A nanobody interface on a CENP-V/GFA domain protein

The surface covered by this nanobody is a largely hydrophobic patch of strands, bordered by helical segments and polar loops, on a CENP-V/GFA domain-containing protein from Pseudomonadota. All structures and changes in binding described here are computed, not measured.

The target sequence is: MSDIYQGSCLCTAVRYELQTAPKAVSHCHCSQCRKGHGALFATYGSVPRGALRILEGADYLTEYPSSESVLRAFCARCGSSLFWSRSQGEFADWISVALATLDTPFTPQKHKHIHLDSAVHGYPHT

The starting nanobody is: QVQLVESGGGLVQAGGSLRLSCAASGSISNIGRMGWYRQAPGKQRELVAAINSFGGATYADSVKGRFTLSRDNAKNTVYLQMNSLKPEDTAVYYCNVLYRREYWGQGTQVTVSS

Folding the sequences together gives this model.
């Protein structure tokens, strides 16, 4: 089986492909990730920018500058948050993908929670 | 900071062509959406065409089929090829670039004579 991973937004108008397995998997609890996804945290994995291909619906992708150095991309039709990237710095050649939008099964060998000091407290999970 | 250098405007007869370019200066990468807006005298500024960092392009209905937007990420430059120009295309054309925030060019005049 090749190391190709496919994903899509909720309405399927945006479909994408990762030509390598996502790396540096993290569960981000920062307030922007929580608000951007409407969730207690967001799980991202990163690939080199050249490994991401948009198969369909590139024109539905809208870019939002959520901070001075961060762009977030989401589907303009259904609102699904798909990508996160930096404009400069050591990881500027990478793009992070919201792993919950993958359709291909993927189980990371390593993953971690980050920004737990901003996490929602008192909300139980199993 | 980002500075935008626009070029390619001018006077052209109806049916003619022009190519606008806009280069984003500086040692920058990972630019988001790039594109062009225009504003004719007495009218509101309107989107002409934009292309996002994923290669998705959108065009105003009034220019579809006549204008082609492209970008060269290695040069941080966006191009607008304008064919079959009409007097209604006469306007100041503004480059717009998303890099951390929106940046605007100073504008370049396009005048299409009948």
């Amino acid at each position: 089986m090749s190391d190709i991973y496919q994903g899509s937004c909720l309405c399927t108008a945006v479909r994408y492909e990762l030509q390598t397995a996502p790396k540096a998997v993290s569960h981000c609890h920062c307030s922007q990730c929580r608000k951007g996804h409407g969730a207690l945290f967001a799980t991202y994995g990163s690939v080199p920018r050249g490994a991401l291909r948009i198969l369909e619906g590139a024109d539905y992708l809208t870019e939002y500058p959520s901070s001075e150095s961060v762009l977030r991309a989401f589907c303009a039709r259904c609102g699904s948050s798909l990508f996160w990237s930096r404009s400069q710095g050591e990881f500027a050649d990478w793009i992070s993908v919201a792993l919950a939008t993958l359709d291909t099964p993927f189980t990371p060998q390593k993953h971690k929670h980050i920004h737990l000091d901003s996490a929602v407290h008192g909300y139980p999970h199993t | 900071q980002v500075q935008l250098v626009e070029s390619g405007g001018g006077l052209v007869q109806a049916g003619g062509s022009l190519r606008l370019s806009c280069a984003a200066s500086g040692s920058i990468s990972n630019i988001g959406r790039m594109g062009w807006y225009r504003q004719a005298p007495g009218k509101q500024r309107e989107l002409v065409a934009a292309i996002n960092s994923f290669g998705g392009a959108t065009y105003a209905d009034s220019v579809k089929g006549r204008f082609t937007l492209s970008r060269d990420n290695a040069k941080n430059t966006v191009y607008l090829q304008m064919n079959s120009l009409k007097p209604e295309d006469t306007a100041v054309y503004y480059c717009n670039v998303l890099y951390r925030r929106e940046y605007w060019g100073q504008g370049t005049q396009v005048t299409v004579s009948s």

Numbering is sequential along each chain and follows no antibody scheme. Initially, the binder's CDR1 lies against target Arg49, Ser87 and Ala92, CDR2 covers the strands, and CDR3 reaches target Glu68 and Gln88. Each step mutates the template, the best design so far.

Step 1 introduces S29G and N30K in CDR1, presumably making the binder superior to the starting design. Binder Lys30 gives up the asparagine's hydrogen bond to target Arg49 but forms a salt bridge with target Asp93, while position 29 remains peripheral. The charge pair may explain the gain, though neither mutation is isolated. Both enter the template.

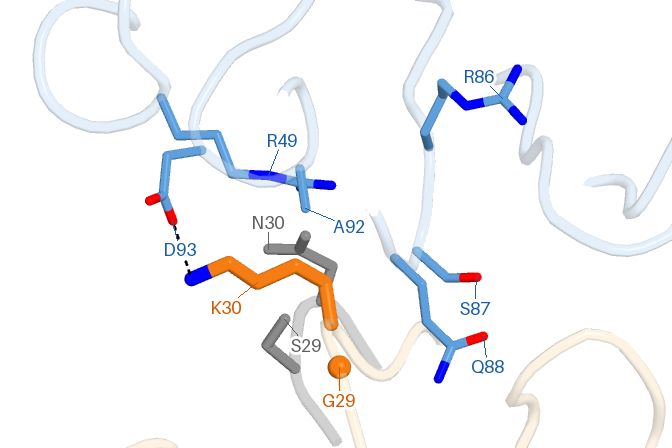
N30K and S29G near target Arg49, Ser87 and Asp93, with old side chains gray, new ones orange and target residues blue. Each close-up shows one of several predicted models, with close polar atoms joined by dashes; some don't hold up in repeat predictions, and the text doesn't count them.

In step 2, the F54I and T58R variant is modelled as a far weaker binder, with no reliable placement. The template's Phe54, in CDR2, nestles among target Leu52, Ile54, Leu61, Ala73, Phe83 and Ile95. A smaller, branched side chain may fill this hydrophobic pocket poorly, although T58R could also contribute.

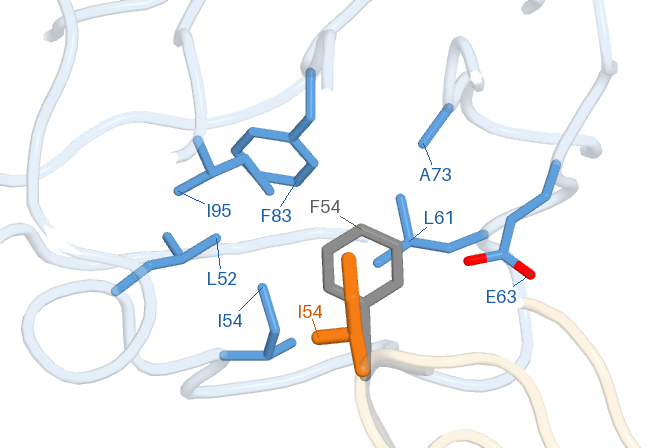
F54I among target Leu52, Ile54, Leu61, Phe83 and Ile95.

For step 3, prediction places G29A, N52L and L98F far below the template. No dependable complex emerges. Leucine cannot reproduce the hydrogen bonds from binder Asn52 to the backbone of target Ala58 and Leu61, which is one plausible cause.

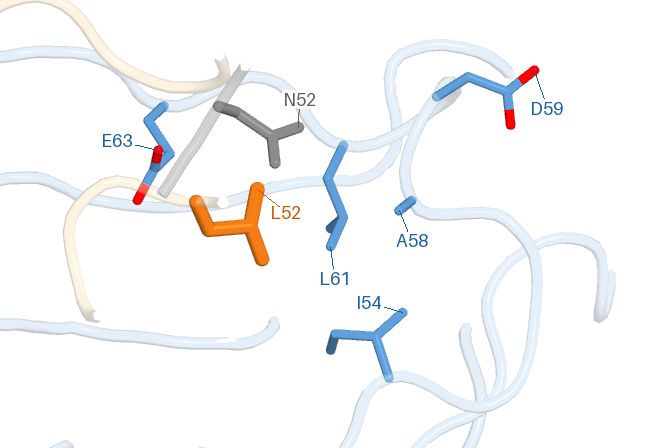
N52L beside target Ala58 and Leu61.

In step 4, G55V and R100K would make predicted binding far weaker. The template's Arg100 pairs with target Glu68 and hydrogen-bonds to target Gln88. Lysine keeps the charge with fewer donor groups, and valine may strain the CDR2 turn, but the variant's placement is too uncertain to distinguish these explanations.

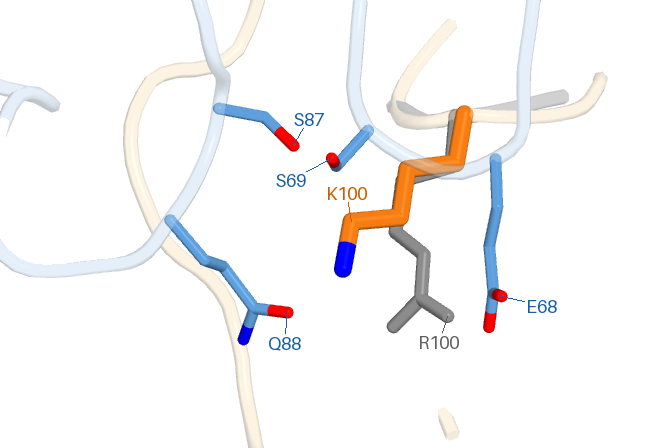
R100K overlaid on the template pose, near target Glu68 and Gln88.

Step 5 tries K30T and G32H, and the computed verdict is strongly destabilizing for binding. No clear binding mode is found. Threonine cannot form the salt bridge to target Asp93, and histidine may crowd target Glu63 and Leu71, which the glycine only grazes.

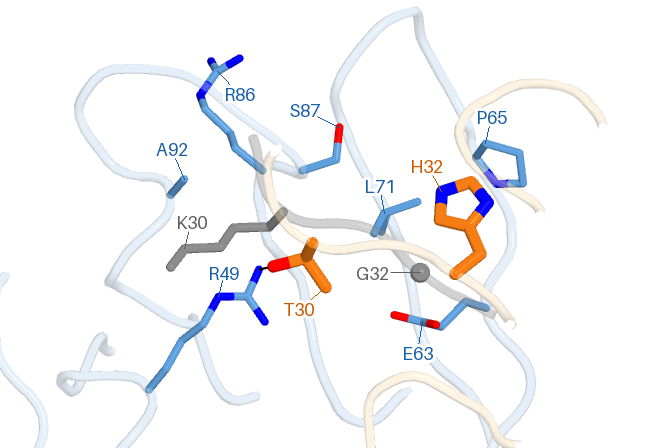
K30T and G32H near target Arg49, Glu63 and Leu71.

Step 6 combines N52T, G56L and R100N, presumably leaving the binder far inferior to the template. The mutations alter two hydrogen-bonding side chains and add bulk near target Ala58 and Asp59. Without a trustworthy structure, the loss cannot be assigned among them.

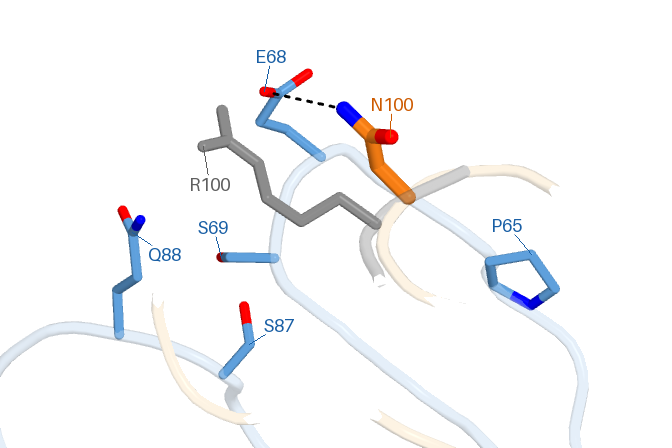
R100N near target Glu68, Ser69 and Gln88.

The F54Y and G56W variant of step 7 appears a much weaker binder when modelled, and finds no settled position. Tyrosine would bring a hydroxyl into the target's hydrophobic pocket, while tryptophan would need far more room than glycine. Either could be costly.

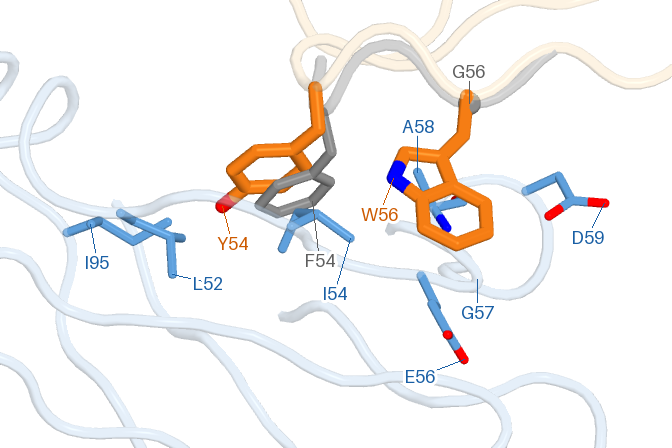
F54Y and G56W overlaid on the template pose, near target Leu52, Ala58 and Ile95.

At step 8, the calculation puts G32R and G56M far beneath the template and yields no convincing complex. Both binder glycines lightly touch the target, so long replacements may prevent CDR1 and CDR2 from approaching closely.

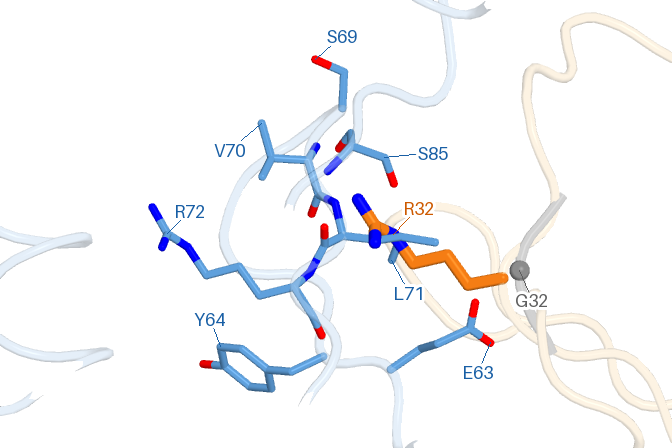
G32R overlaid on the template pose, near target Glu63 and Leu71.

On the prediction for step 9, N52D, G55S and Y99V would greatly weaken binding. The pose is unresolved. Aspartate cannot donate hydrogen bonds to the target backbone as asparagine can, and valine probably sacrifices the tyrosine's contacts with target Ser87 and Gln88.

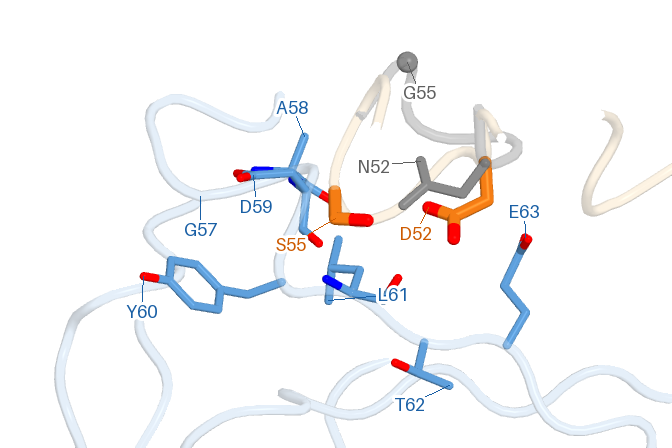
N52D and G55S overlaid on the template pose, near target Ala58, Asp59 and Leu61.

Step 10, with S53R and G56M, is predicted to be strongly destabilizing for binding. The binder shifts, exchanging the hydrogen bond between its Ser53 and target Glu63 for a salt bridge to target Asp59, while the methionine rests against target Thr62. These contacts apparently do not compensate for the original arrangement.

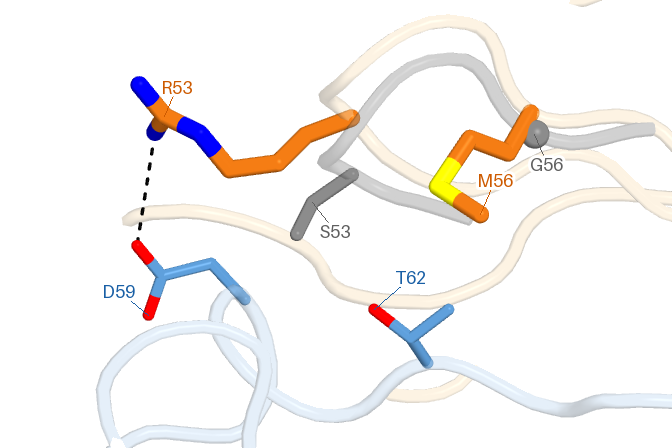
S53R and G56M near target Asp59 and Thr62, with the template overlaid on the variant pose.

In step 11, K30N, S53R and R100L presumably make the binder far inferior to the template. No credible placement remains. The side chains that pair with target Asp93 and Glu68 are removed along with the serine that bonds to target Glu63, probably weakening all three binding loops together.

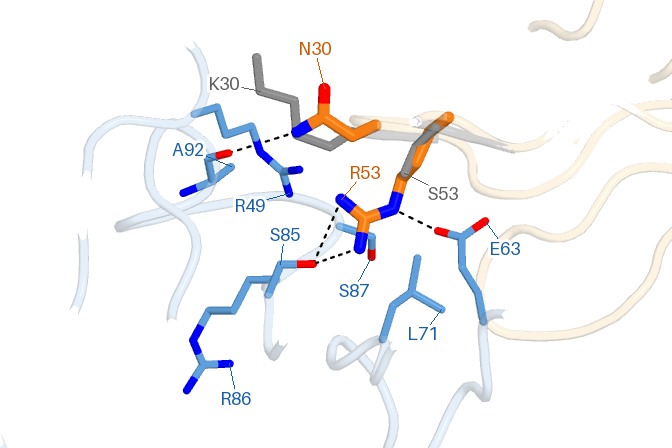
K30N and S53R near target Arg49, Glu63 and Ser87.

Modelled with the target, the T58I, Y99E and R100N variant of step 12 is seemingly a stronger binder. Binder Ile58 lies against target Asp59, which threonine only brushed, and binder Glu99 keeps a hydrogen bond to target Gln88 but leaves target Ser87. Binder Asn100 hydrogen-bonds to target Glu68 without the former salt bridge and gains a backbone hydrogen bond with target Ser69. Elsewhere, the backbone of binder Ser53 bonds to target Glu63. A closer overall fit may outweigh the lost charge pair, and all three mutations are carried forward.

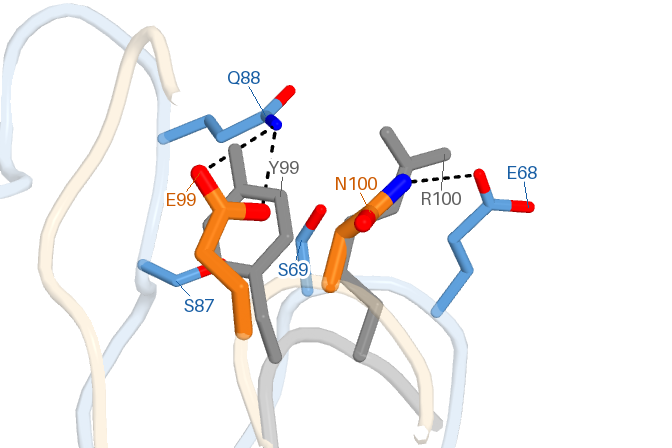
R100N and Y99E near target Glu68, Ser69, Ser87 and Gln88.

Prediction ranks step 13, comprising I28M, S53D and R101K, far below the new template. Binder Asp53 gains a salt bridge to target Arg49 but puts negative charge beside target Glu63, the serine's former partner. Repulsion is a likely cause. Binder position 28 also loses contact with target Gln88, while position 101 makes no consistent contact with either side chain.

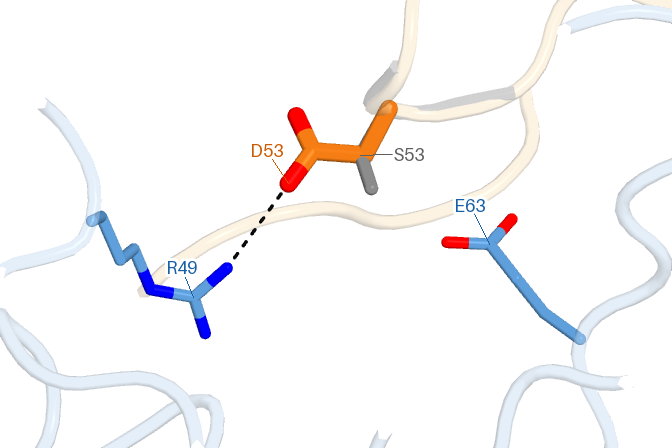
S53D with target Arg49 and Glu63.

In step 14, I58D, L98Y and N100Q would make computed binding much weaker, leaving the pose uncertain. Aspartate may repel target Asp59, tyrosine may fit poorly where leucine meets target Pro65 and Leu71, and the longer glutamine may disturb the bonds to target Glu68 and Ser69.

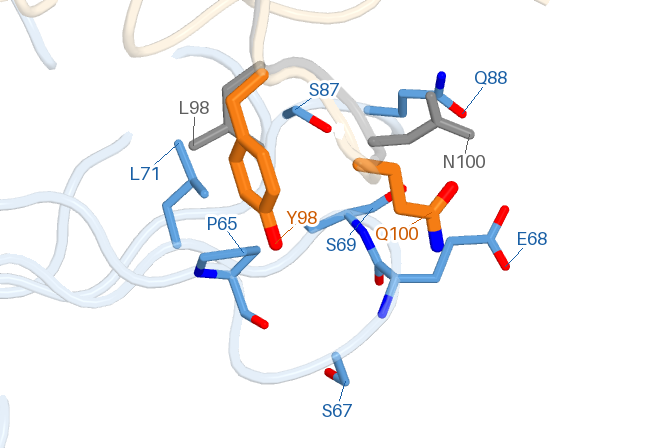
N100Q and L98Y overlaid on the template pose, near target Pro65, Glu68, Ser69 and Leu71.

Step 15 pairs S53G with G56V, and the predicted verdict is strongly destabilizing for binding. The binder adopts another pose, in which its Gly53 merely grazes target Asp59 and its Val56 has no lasting contact. Losing the hydroxyl that bonds to target Glu63 may loosen CDR2, although the valine could equally displace it.

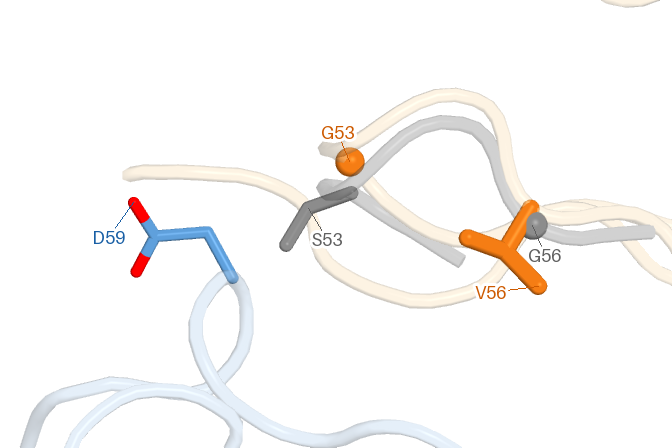
S53G and G56V with target Asp59, the template overlaid on the variant pose.

In step 16, I28Q and G32I presumably render the binder far inferior to the template. Binder Ile32 gains packing against target Glu63 and Leu71, but the binder's Lys30 loses its salt bridge to target Asp93 and approaches the like-charged target Arg49. Contact between binder position 28 and target Gln88 also fades. Added packing thus seems to come at the expense of the rest of CDR1.

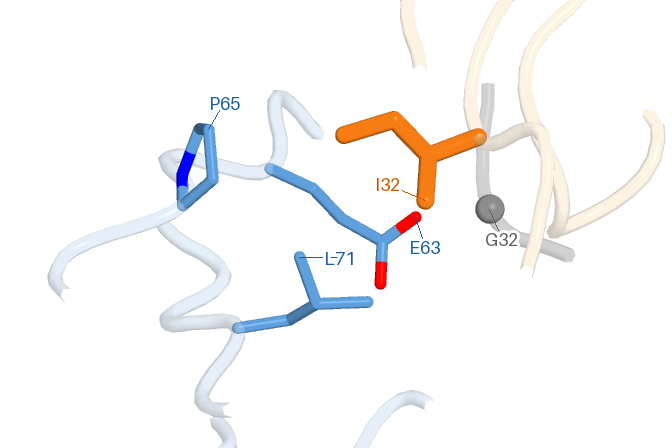
G32I beside target Glu63, Pro65 and Leu71.

The G55N and E99Y variant of step 17 is modelled as a stronger binder. The restored binder Tyr99 again lies against target Ser87 and hydrogen-bonds to target Gln88, while binder Asn55, like the glycine, only skims target Ala58. Other contacts are mixed: binder Leu98 trades target Leu71 for Glu63, and binder Lys30 nears target Arg49 but retains its salt bridge. The ring's packing may account for the gain, though its effect is not isolated. Both mutations join the template.

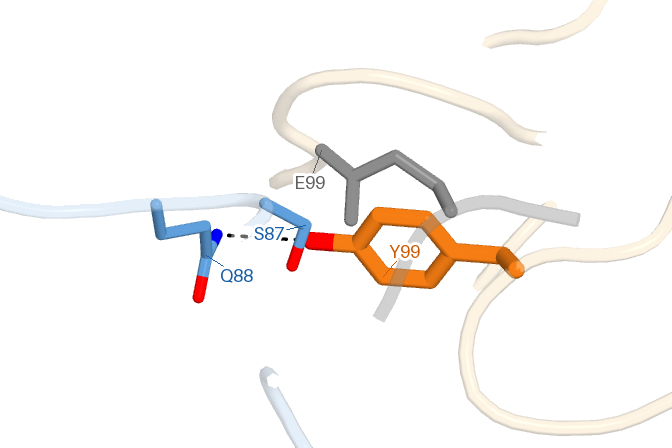
E99Y beside target Ser87 and Gln88.

For step 18, the calculation places S27R, K30R and F54H below the template. The binder reorients, with its Arg30 pairing with target Asp59 instead of Asp93, its His54 outside the hydrophobic pocket, and its Arg27 without a regular partner. Histidine is plausibly too polar for that pocket.

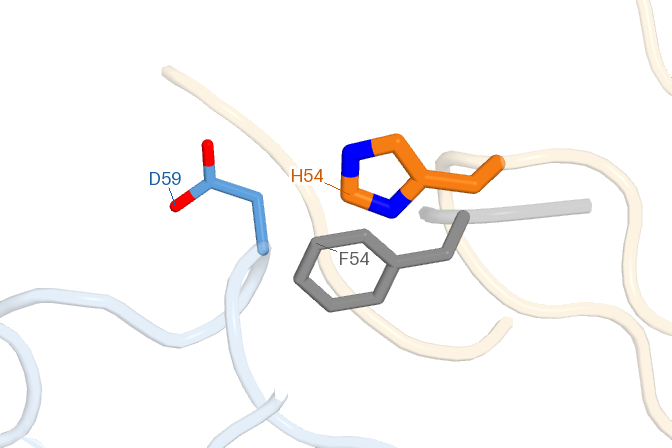
F54H near target Asp59, with the template overlaid on the variant pose.

In step 19, S53T and L98Y would make predicted binding far weaker. Binder Thr53 still hydrogen-bonds to target Glu63, but binder Tyr98 retains only the contact with target Pro65, and the backbone of binder Arg33 loses its bond to target Glu63. Crowding around this glutamate is possible, although the contacts do not fully explain so large a loss.

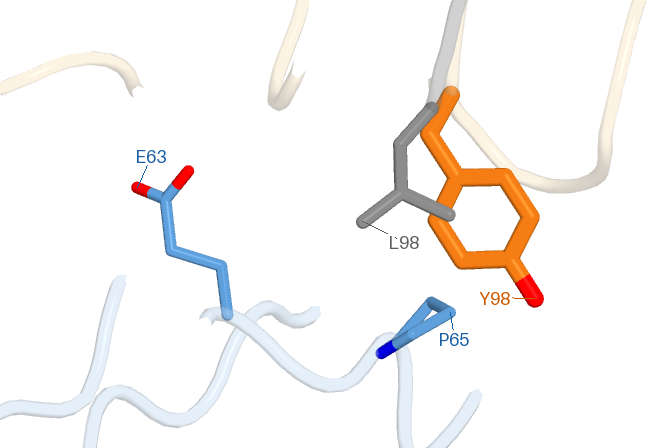
L98Y beside target Glu63 and Pro65.

The best design is that of step 17, which carries S29G, N30K, G55N, T58I and R100N and is predicted to bind far better than the starting nanobody.

Its sequence is: QVQLVESGGGLVQAGGSLRLSCAASGSIGKIGRMGWYRQAPGKQRELVAAINSFNGAIYADSVKGRFTLSRDNAKNTVYLQMNSLKPEDTAVYYCNVLYNREYWGQGTQVTVSS

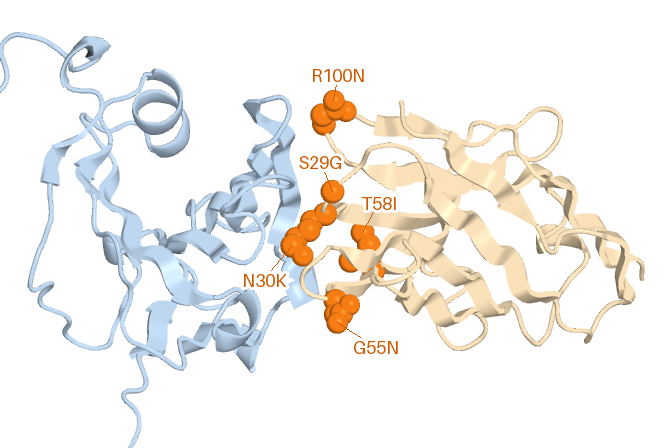
The final complex, with the target pale blue, the binder pale orange and side chains that differ from the start as orange spheres.

Because the mutations come in groups, preferences at single positions remain inferences. The predictions favor a binder with Phe54 in the hydrophobic pocket, Asn52 bonded to the target backbone, and a small, neutral Ser53 that joins the backbone of binder Arg33 in holding target Glu63. Around this core, they favor binder Lys30 reaching target Asp93, binder Leu98 against target Pro65, binder Tyr99 at target Ser87 and Gln88, and a compact polar residue at binder position 100 beside target Glu68. Gly29, Asn55 and Ile58 are compatible with this arrangement on the binder side. The predictions disfavor bulk in place of binder Gly32 and Gly56, aromatic rings at position 98, smaller or more polar side chains at position 54, and every replacement tried at positions 52 and 53, even those offering a new salt bridge.